# Antibody Fv design against a molybdopterin synthase subunit

The target is the molybdopterin synthase sulfur carrier subunit from an unclassified Novosphingobium.

Target sequence: MPRAILLPPFSVEFFAGRELVEAPGATIFALVRALDGMAPGFAEAAEARAAIAVNGQVVGDWTTRLEPSDEVLFVPKVAGG

Starting Fv, numbered sequentially along each chain: VH: EVKLLESGGGLVQPGGSLKLSCAASGFTLSSSYMNWVRQAPGKGLEWIGEIITEYGNTNYTPSLKDKFIISRDNAKNTLYLQMIKVRSEDTALYYCVRDDIYDDALDSWGQGTLVTVSA VL: QAVVTQESALTTSPGETVTLTCRSSTGADLGRHSANWVQEKPDHLFTGLIGGTDYRIPGVPARFSGSLIGDKAALTITGAQTEDEAIYFCALQFTIYSVFGGGTKLTVL

Predicted structure:
């Protein structure tokens, strides 16, 4: 299963401070949907407030395919990084 | 072989209630998302809602939220649709549909159970 | 709630390539959504074809493929067969809800 790496505020808001969560999904969309099933409200928050990187590469297209060993990083969108 | 079998349809009076069942075999219900979809006579498909069967969370078409309750019994491998205060426009074939959580694929459909709402 | 729009009807011939399209009424970015394609044959026989926008469900003939084309999800039938005459529904998945399109009646003459 892909591994979601959730930085604050996402880890605190949705996963009781857990920053590493495994969830099923062949695409970013499927992964986000699975995480929302675990923590209702996550999908809306990710859509509005997250930048997503797959194995260190920023990705805007949620139809992007994932491999089972992939790390998917969810970081808050911020100006100047 | 994945199989989905809906049951519990039939004739119901307006204002009545009815609980539909979907018996699943060939897979573990908790390993998928499950959906209810309906088709009124001469109409297209209408998504009613889904259940994340592992956790029990449900999502519904907003206009249908107060008309239906989706539930499941993972031990019986069975999905349910409770219909509340039915009206004539609820006359339809009701399908249970498996959604593969890995690929988001509506990959298995039941044959449907007919609900007829008639005075 | 978004309305999902499909062509109401299309006609093709055996051996031709035909593309069915599906879009949200709002023109929403389909890169943030997922598409399913489902075939209906008489009498109310529903078969899933494509999920996850481009994932062909096992057992579905290779002539069926899914893609994104601009702001639309697309189902392409490469080399249509007479048995492909059916109604095709798309469903757009918006993470916590789904919406079916009105269906496209495909005629193969």
């Amino acid at each position: 299963m892909p591994r979601a790496i959730l930085l604050p505020p996402f880890s605190v808001e949705f996963f009781a401070g857990r920053e590493l969560v495994e969830a099923p999904g062949a695409t970013i969309f499927a992964l986000v949907r699975a995480l929302d099933g675990m923590a209702p409200g996550f999908a809306e928050a990710a859509e509005a407030r997250a930048a997503i990187a797959v194995n260190g590469q920023v990705v805007g297209d949620w139809t992007t395919r994932l491999e089972p060993s992939d790390e998917v990083l969810f970081v808050p969108k911020v100006a100047g990084g | 072989e994945v199989k989905l079998l809906e049951s519990g349809g039939g004739l119901v009076q307006p204002g009545g209630s009815l609980k539909l069942s979907c018996a699943a075999s060939g897979f573990t219900l908790s390993s998928s998302y499950m959906n209810w979809v309906r088709q009124a006579p001469g109409k297209g498909l209408e998504w009613i809602g889904e259940i994340i069967t592992e956790y029990g969370n449900t999502n519904y078409t907003p206009s249908l939220k107060d008309k239906f309750i989706i539930s499941r019994d993972n031990a019986k491998n069975t999905l349910y649709l409770q219909m509340i205060k039915v009206r004539s426009e609820d006359t339809a074939l009701y399908y249970c549909v498996r959604d593969d959580i890995y690929d988001d694929a509506l990959d298995s459909w039941g044959q449907g159970t007919l609900v007829t709402v008639s005075a | 709630q978004a309305v999902v729009t499909q062509e109401s009807a299309l006609t093709t011939s055996p051996g031709e390539t035909v593309t069915l399209t599906c879009r949200s009424s709002t023109g929403a970015d389909l890169g943030r959504h997922s598409a399913n394609w489902v075939q209906e044959k008489p009498d109310h026989l529903f078969t899933g074809l494509i999920g996850g926008t481009d994932y062909r469900i096992p057992g579905v003939p290779a002539r069926f493929s899914g893609s994104l084309i601009g702001d639309k999800a697309a189902l392409t039938i490469t080399g249509a067969q007479t048995e492909d005459e059916a109604i095709y529904f798309c469903a757009l998945q918006f993470t916590i809800y789904s919406v079916f399109g009105g269906g496209t009646k495909l005629t193969v003459l």

All structures and binding outcomes here are computed from predicted complexes, not measured.

## Contacts across both chains

The first mutant combines heavy Y55W+D103S with light R32G+T53G. Heavy Tyr55 rests on target Gly37 and Met38, and heavy Asp103 pairs with Arg65. Light Arg32 contacts target Gly60 and Trp62, while light Thr53 grazes Thr63. The set is likely very detrimental to binding relative to the starting design. No reliable pose emerges, so the cause is unresolved.

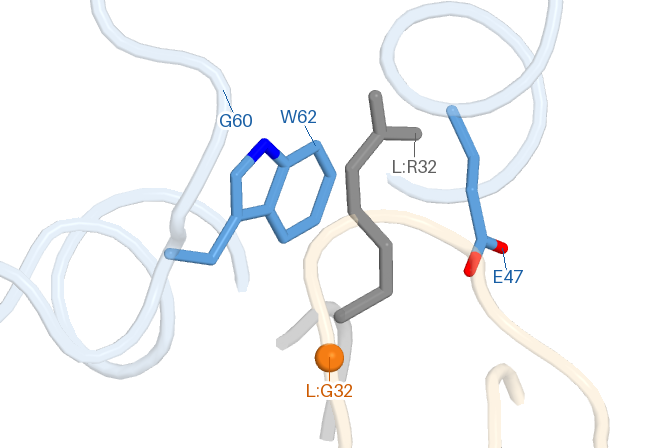
Light R32G, overlaid on the starting pose, near target Glu47, Gly60 and Trp62 (old side chain gray, new orange, target blue). Throughout, dashed lines are the polar contacts of just the one model drawn; a bond that most other predictions lack is treated as absent in the text.

Heavy N57F replaces an amide that hydrogen-bonds to the target's Gly37 backbone. The model expects greatly diminished binding. Phe57 loses that bond and lies against target Pro40, where a rigid, apolar ring may fit poorly.

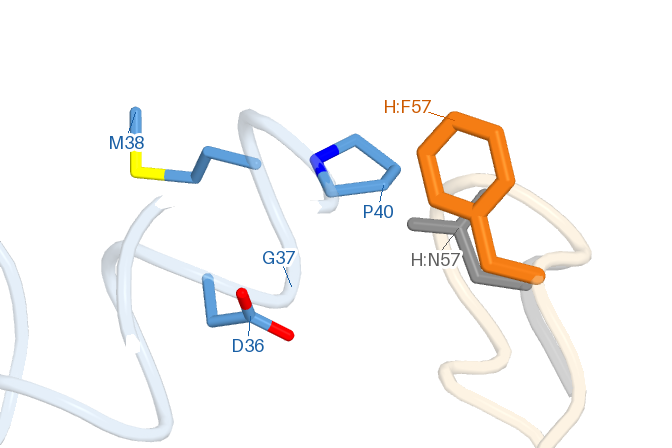
Heavy N57F beside target Gly37 and Pro40.

Light T95F enlarges a residue touching target Phe29 and Ala43. Affinity probably stays level with the working design, still the starting Fv. The ring additionally reaches target Val32, Arg33 and Trp62, but the broader contact brings no clear predicted gain.

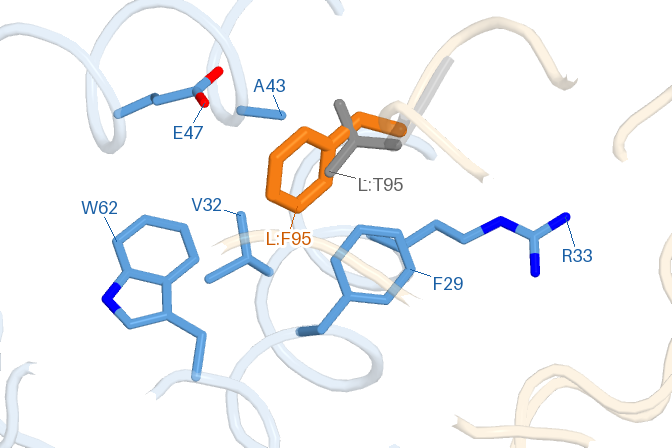
Light T95F among target Phe29, Val32, Arg33, Ala43 and Trp62.

Light S34R alters a small residue lying against target Phe29. In silico, affinity declines sharply. The pose is uncertain, but a long, charged side chain may be hard to accommodate between target Phe29 and Arg33.

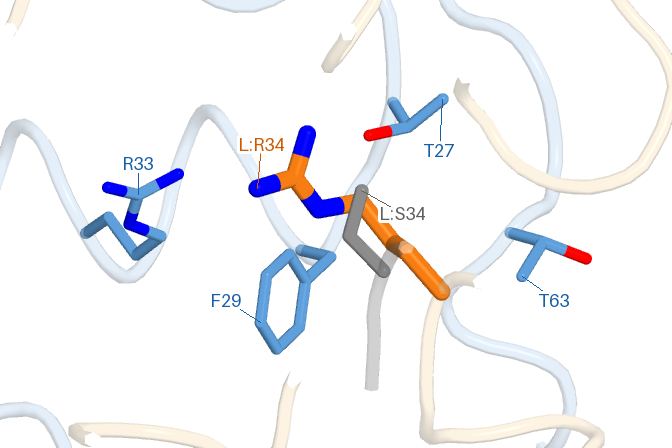
Light S34R near target Phe29 and Arg33.

## Heavy-chain loops and light CDR3

Heavy Y55E replaces the ring covering target Gly37 and Met38. The edit is likely detrimental to binding. Glu55 touches only Gly37, suggesting that a carboxylate is a poor substitute for tyrosine beside the apolar methionine.

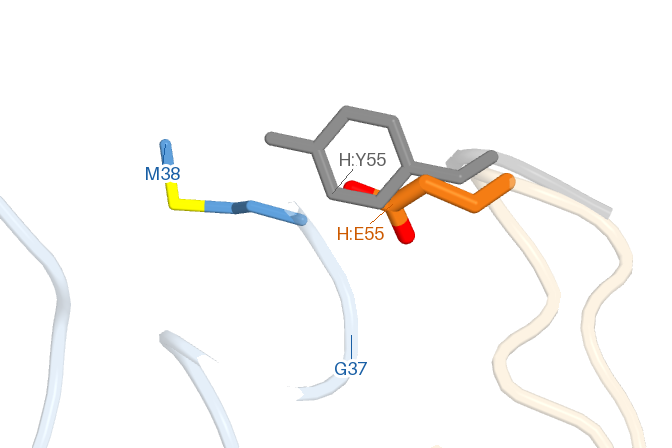
Heavy Y55E beside target Gly37 and Met38.

Heavy Y102E changes a residue that rests on target Pro24 and Gly25 and shares a backbone hydrogen bond with Ala26. The model expects improved binding, and this mutant becomes the working design. Glu102 keeps the Ala26 bond and adds one to the Gly25 backbone, while light Arg32 gains one to target Glu47's backbone. The target loop around Gly25 apparently suits a hydrogen-bond acceptor better than a ring.

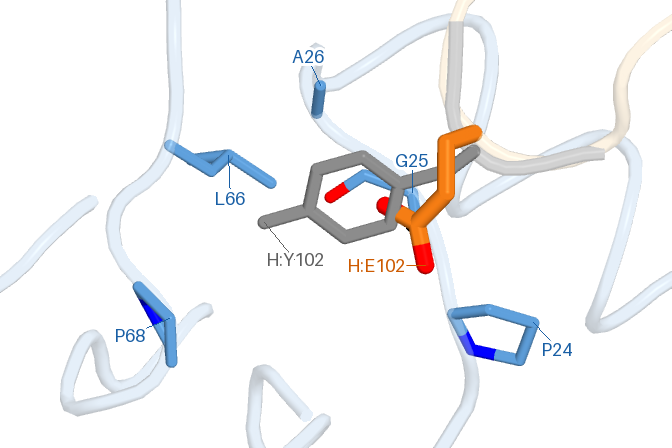
Heavy Y102E along target Pro24, Gly25 and Ala26.

The next mutant carries heavy E50S+Y55F and light F94W+T95A. Heavy Glu50 forms a salt bridge with target Arg33, and heavy Tyr55 covers Gly37 and Met38. Light Phe94 grazes target Phe29, and light Thr95 touches Phe29 and Ala43. Affinity probably sinks far below the working design. The salt bridge and Met38 contact disappear, and Trp94 and Ala95 only skim the target. Any of these changes could contribute.

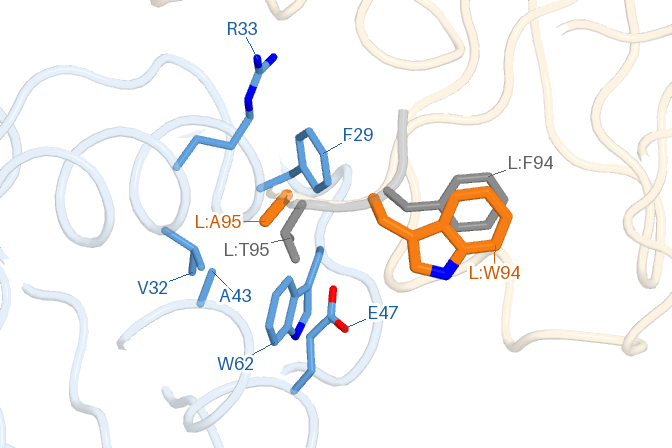
Light F94W+T95A near target Phe29, Arg33, Ala43 and Glu47.

## The surface around target Phe29 and Trp62

In light G31T+R32K+H33K+T95F, the outgoing Gly31 bonds backbone to backbone with target Trp62, and Arg32 contacts Trp62 and Glu47's backbone. His33 brushes target Phe29 and Thr63, while Thr95 touches Phe29 and Ala43. In silico, affinity improves, and all four edits are carried forward.

Thr31 adds contact with target Asp61. Lys32 bonds to the Gly60 backbone and no longer crowds the like-charged Lys77. Lys33 forms a salt bridge with Glu47, and Phe95 spreads over Phe29, Val32, Arg33, Ala43 and Trp62. Since T95F alone is predicted to be neutral, the gain probably requires edits in light CDR1, perhaps through better charge matching.

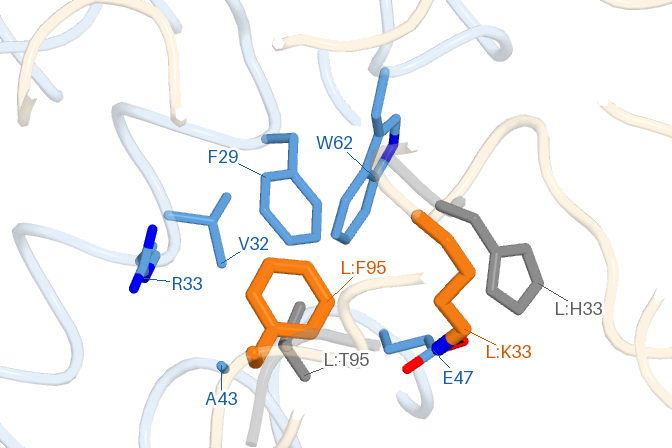
Light H33K+T95F near target Phe29, Glu47 and Trp62.

Heavy D104G comes with light K32T+K33R+F95A. Heavy Asp104 pairs with target Arg33 and touches Phe29 and Ala30. The light residues hold the Gly60, Trp62, Glu47 and Phe29-patch contacts just described. The combination is likely very detrimental to binding. Light Arg33 preserves the bridge to target Glu47, and light Thr32 also bonds to Glu47, but heavy Gly104 and light Ala95 retain little contact. Stripping both side chains from around target Phe29 and Arg33 plausibly explains the drop.

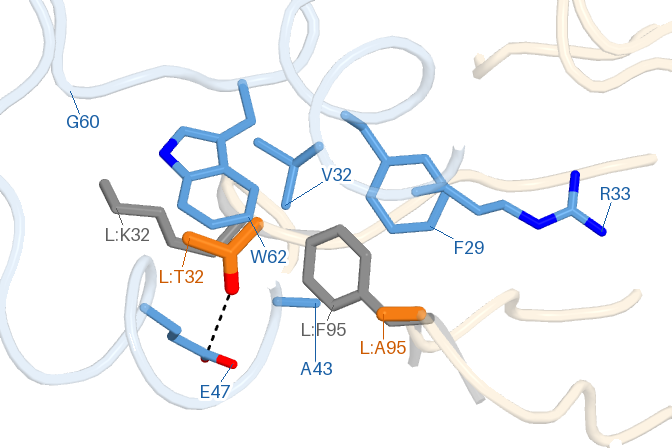
Light K32T+F95A near target Phe29, Glu47 and Trp62.

## The interface rim and light-chain loops

Heavy I52D joins light G51L+G52E+I96T. Heavy Ile52 and light Ile96 graze target Gly37 and Asp36, respectively, and neither light glycine now makes lasting contact. The model expects diminished binding. Light Glu52 gains a hydrogen bond to target Thr27, but heavy-chain contacts with Pro24, Ala26's backbone and Gly37 are lost. Replacing the glycines may shift neighboring loops, although no edit is isolated.

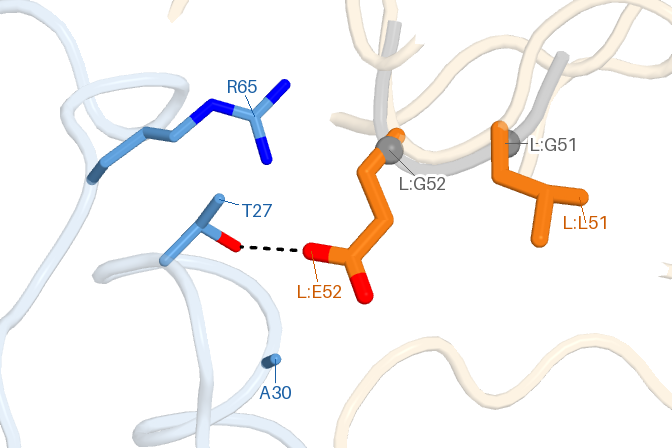
Light G51L+G52E near target Thr27, Ala30 and Arg65.

Heavy T58I is combined with light S34A+D54N+Q93N. Heavy Thr58 has no stable target contact, light Ser34 and Gln93 touch target Phe29, and light Asp54 pairs with Arg65. Affinity probably rises, making this the working design. Ala34 and Asn93 stay against Phe29, Asn54 trades the salt bridge for a bond to Thr63's backbone, and light Lys32 settles against Glu47. Smaller side chains may let Phe29 seat better, but the credit belongs to the set.

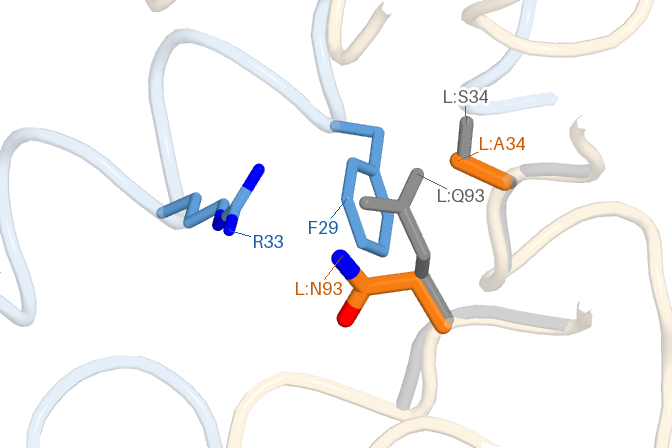
Light S34A+Q93N near target Phe29 and Arg33.

Light L30I changes a residue that only brushes target Thr63. In silico, affinity is on par with the working design, which is retained. Ile30 makes no lasting contact, consistent with a peripheral position.

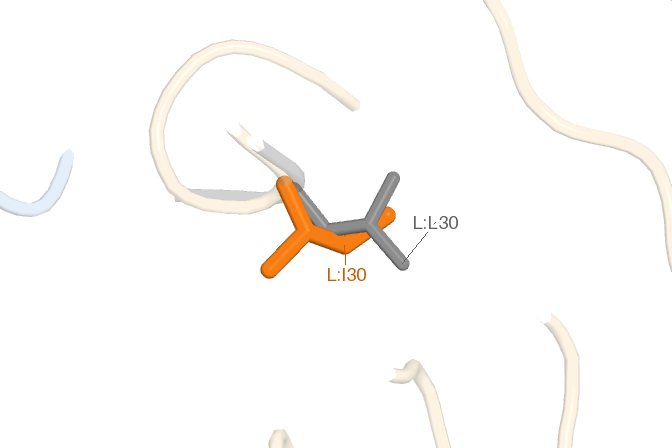
Light L30I, with no target residue close enough to draw.

## Polar contacts from heavy CDR2, heavy CDR3 and light CDR1

Heavy D104F accompanies light K32R+K33R+A34S. Heavy Asp104 contacts target Phe29, Ala30 and Arg33. Light Lys32 meets target Glu47, Gly60 and Trp62, light Lys33 pairs with Glu47, and light Ala34 touches Phe29. The set is likely detrimental to binding. Heavy Phe104 touches target Arg33 without a salt bridge, and light Arg32 sits near the positive target Lys77. Less favorable electrostatics may be responsible.

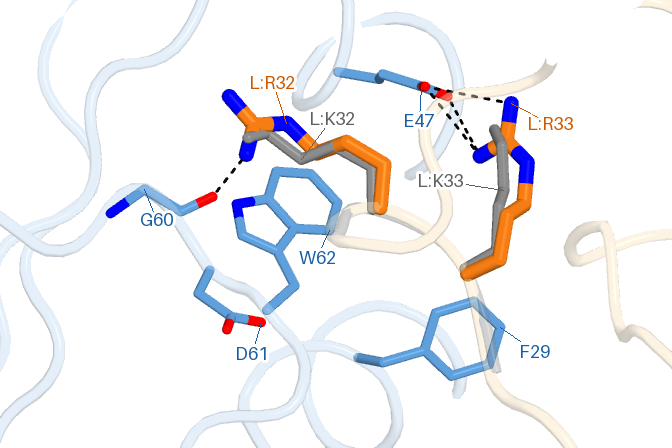
Light K32R+K33R near target Glu47, Gly60 and Trp62.

Heavy N57Q lengthens the amide bonded to target Gly37's backbone. The model expects unaltered binding, and the edit is not kept. Like phenylalanine, Gln57 loses the bond and touches target Pro40. The bond therefore seems dispensable, and the predicted N57F penalty more likely reflects ring bulk or lost polarity.

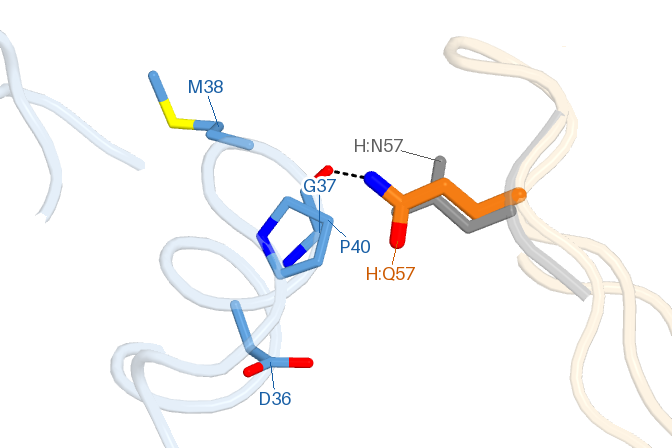
Heavy N57Q beside target Gly37 and Pro40.

Heavy D99T+E102D+D103E+D104F edits four acids. Asp99 and Asp104 pair with target Arg33, Glu102 bonds to Gly25 and Ala26, and Asp103 pairs with Arg65. Affinity probably stays level, so the working design stands. Asp102 and Glu103 preserve their predecessors' contacts, while both edited bridges to Arg33 vanish. New hydrogen bonds to Arg33 from light Asn93 and the light Phe95 backbone may compensate, as may Phe104 lying against target Phe29 and Arg33.

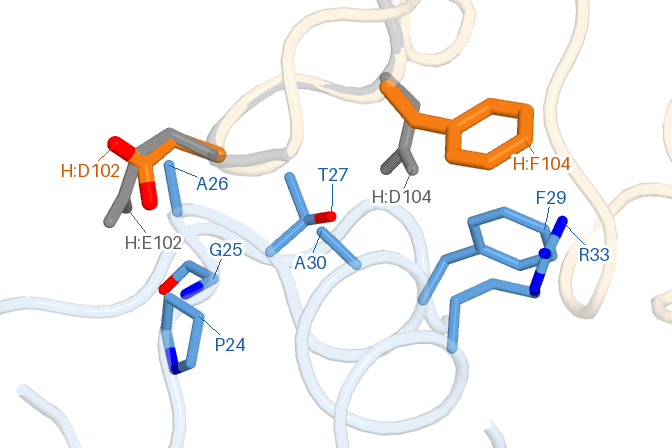
Heavy E102D+D104F near target Gly25, Ala26, Phe29 and Arg33.

Heavy N57V+D104F is paired with light K33N+N54D. The outgoing heavy residues bond to target Gly37 and Arg33, and the light ones to Glu47 and Thr63, respectively. In silico, affinity declines steeply. Light Asp54 regains target Arg65, but the other new residues barely reach the target, and light Lys32 loses Glu47 and Gly60. Because D104F also occurs in a mutant predicted to be neutral, the disrupted light CDR1 contacts are a plausible contributor.

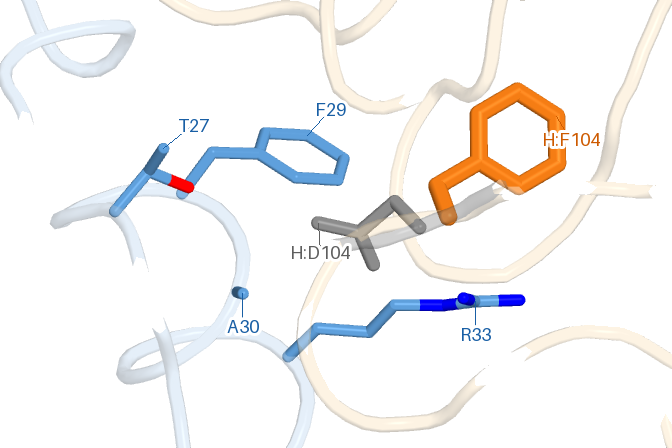
Heavy D104F near target Phe29, Ala30 and Arg33.

## The resulting interface

The best design carries heavy T58I+Y102E and light G31T+R32K+H33K+S34A+D54N+Q93N+T95F. It has a confidently modelled interface and is predicted to bind far better than the starting Fv.

Final sequence: VH: EVKLLESGGGLVQPGGSLKLSCAASGFTLSSSYMNWVRQAPGKGLEWIGEIITEYGNINYTPSLKDKFIISRDNAKNTLYLQMIKVRSEDTALYYCVRDDIEDDALDSWGQGTLVTVSA VL: QAVVTQESALTTSPGETVTLTCRSSTGADLTKKAANWVQEKPDHLFTGLIGGTNYRIPGVPARFSGSLIGDKAALTITGAQTEDEAIYFCALNFFIYSVFGGGTKLTVL

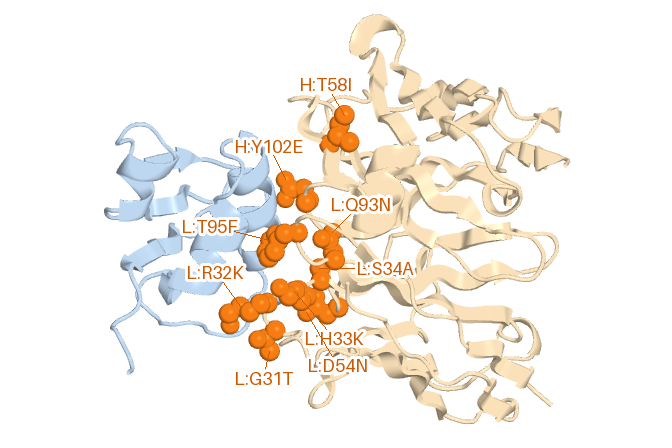
The final complex, with the target pale blue, the binder pale orange and changed side chains as orange spheres.

The predictions favor surrounding target Arg33 with heavy Glu50, Asp99 and Asp104, although the last two can be exchanged in a mutant where other hydrogen bonds form. They also favor an acid at heavy 102 for the target's Gly25 backbone, an acid at heavy 103 for Arg65, tyrosine at heavy 55 over Gly37 and Met38, and an amide at heavy 57.

On the light chain, with support mainly from combined edits, they favor lysines at 32 and 33 near target Trp62 and Glu47, threonine at 31 and asparagine at 54. Target Phe29 is best served by compact residues at light 34 and 93, with phenylalanine accommodated at 95.

The predictions argue against arginine at light 34, phenylalanine at heavy 57 and glutamate at heavy 55. Less certainly, they disfavor arginine at light 32 near target Lys77, losing the Glu47 salt bridge, and trimming several side chains around target Phe29 and Arg33 until they no longer make contact.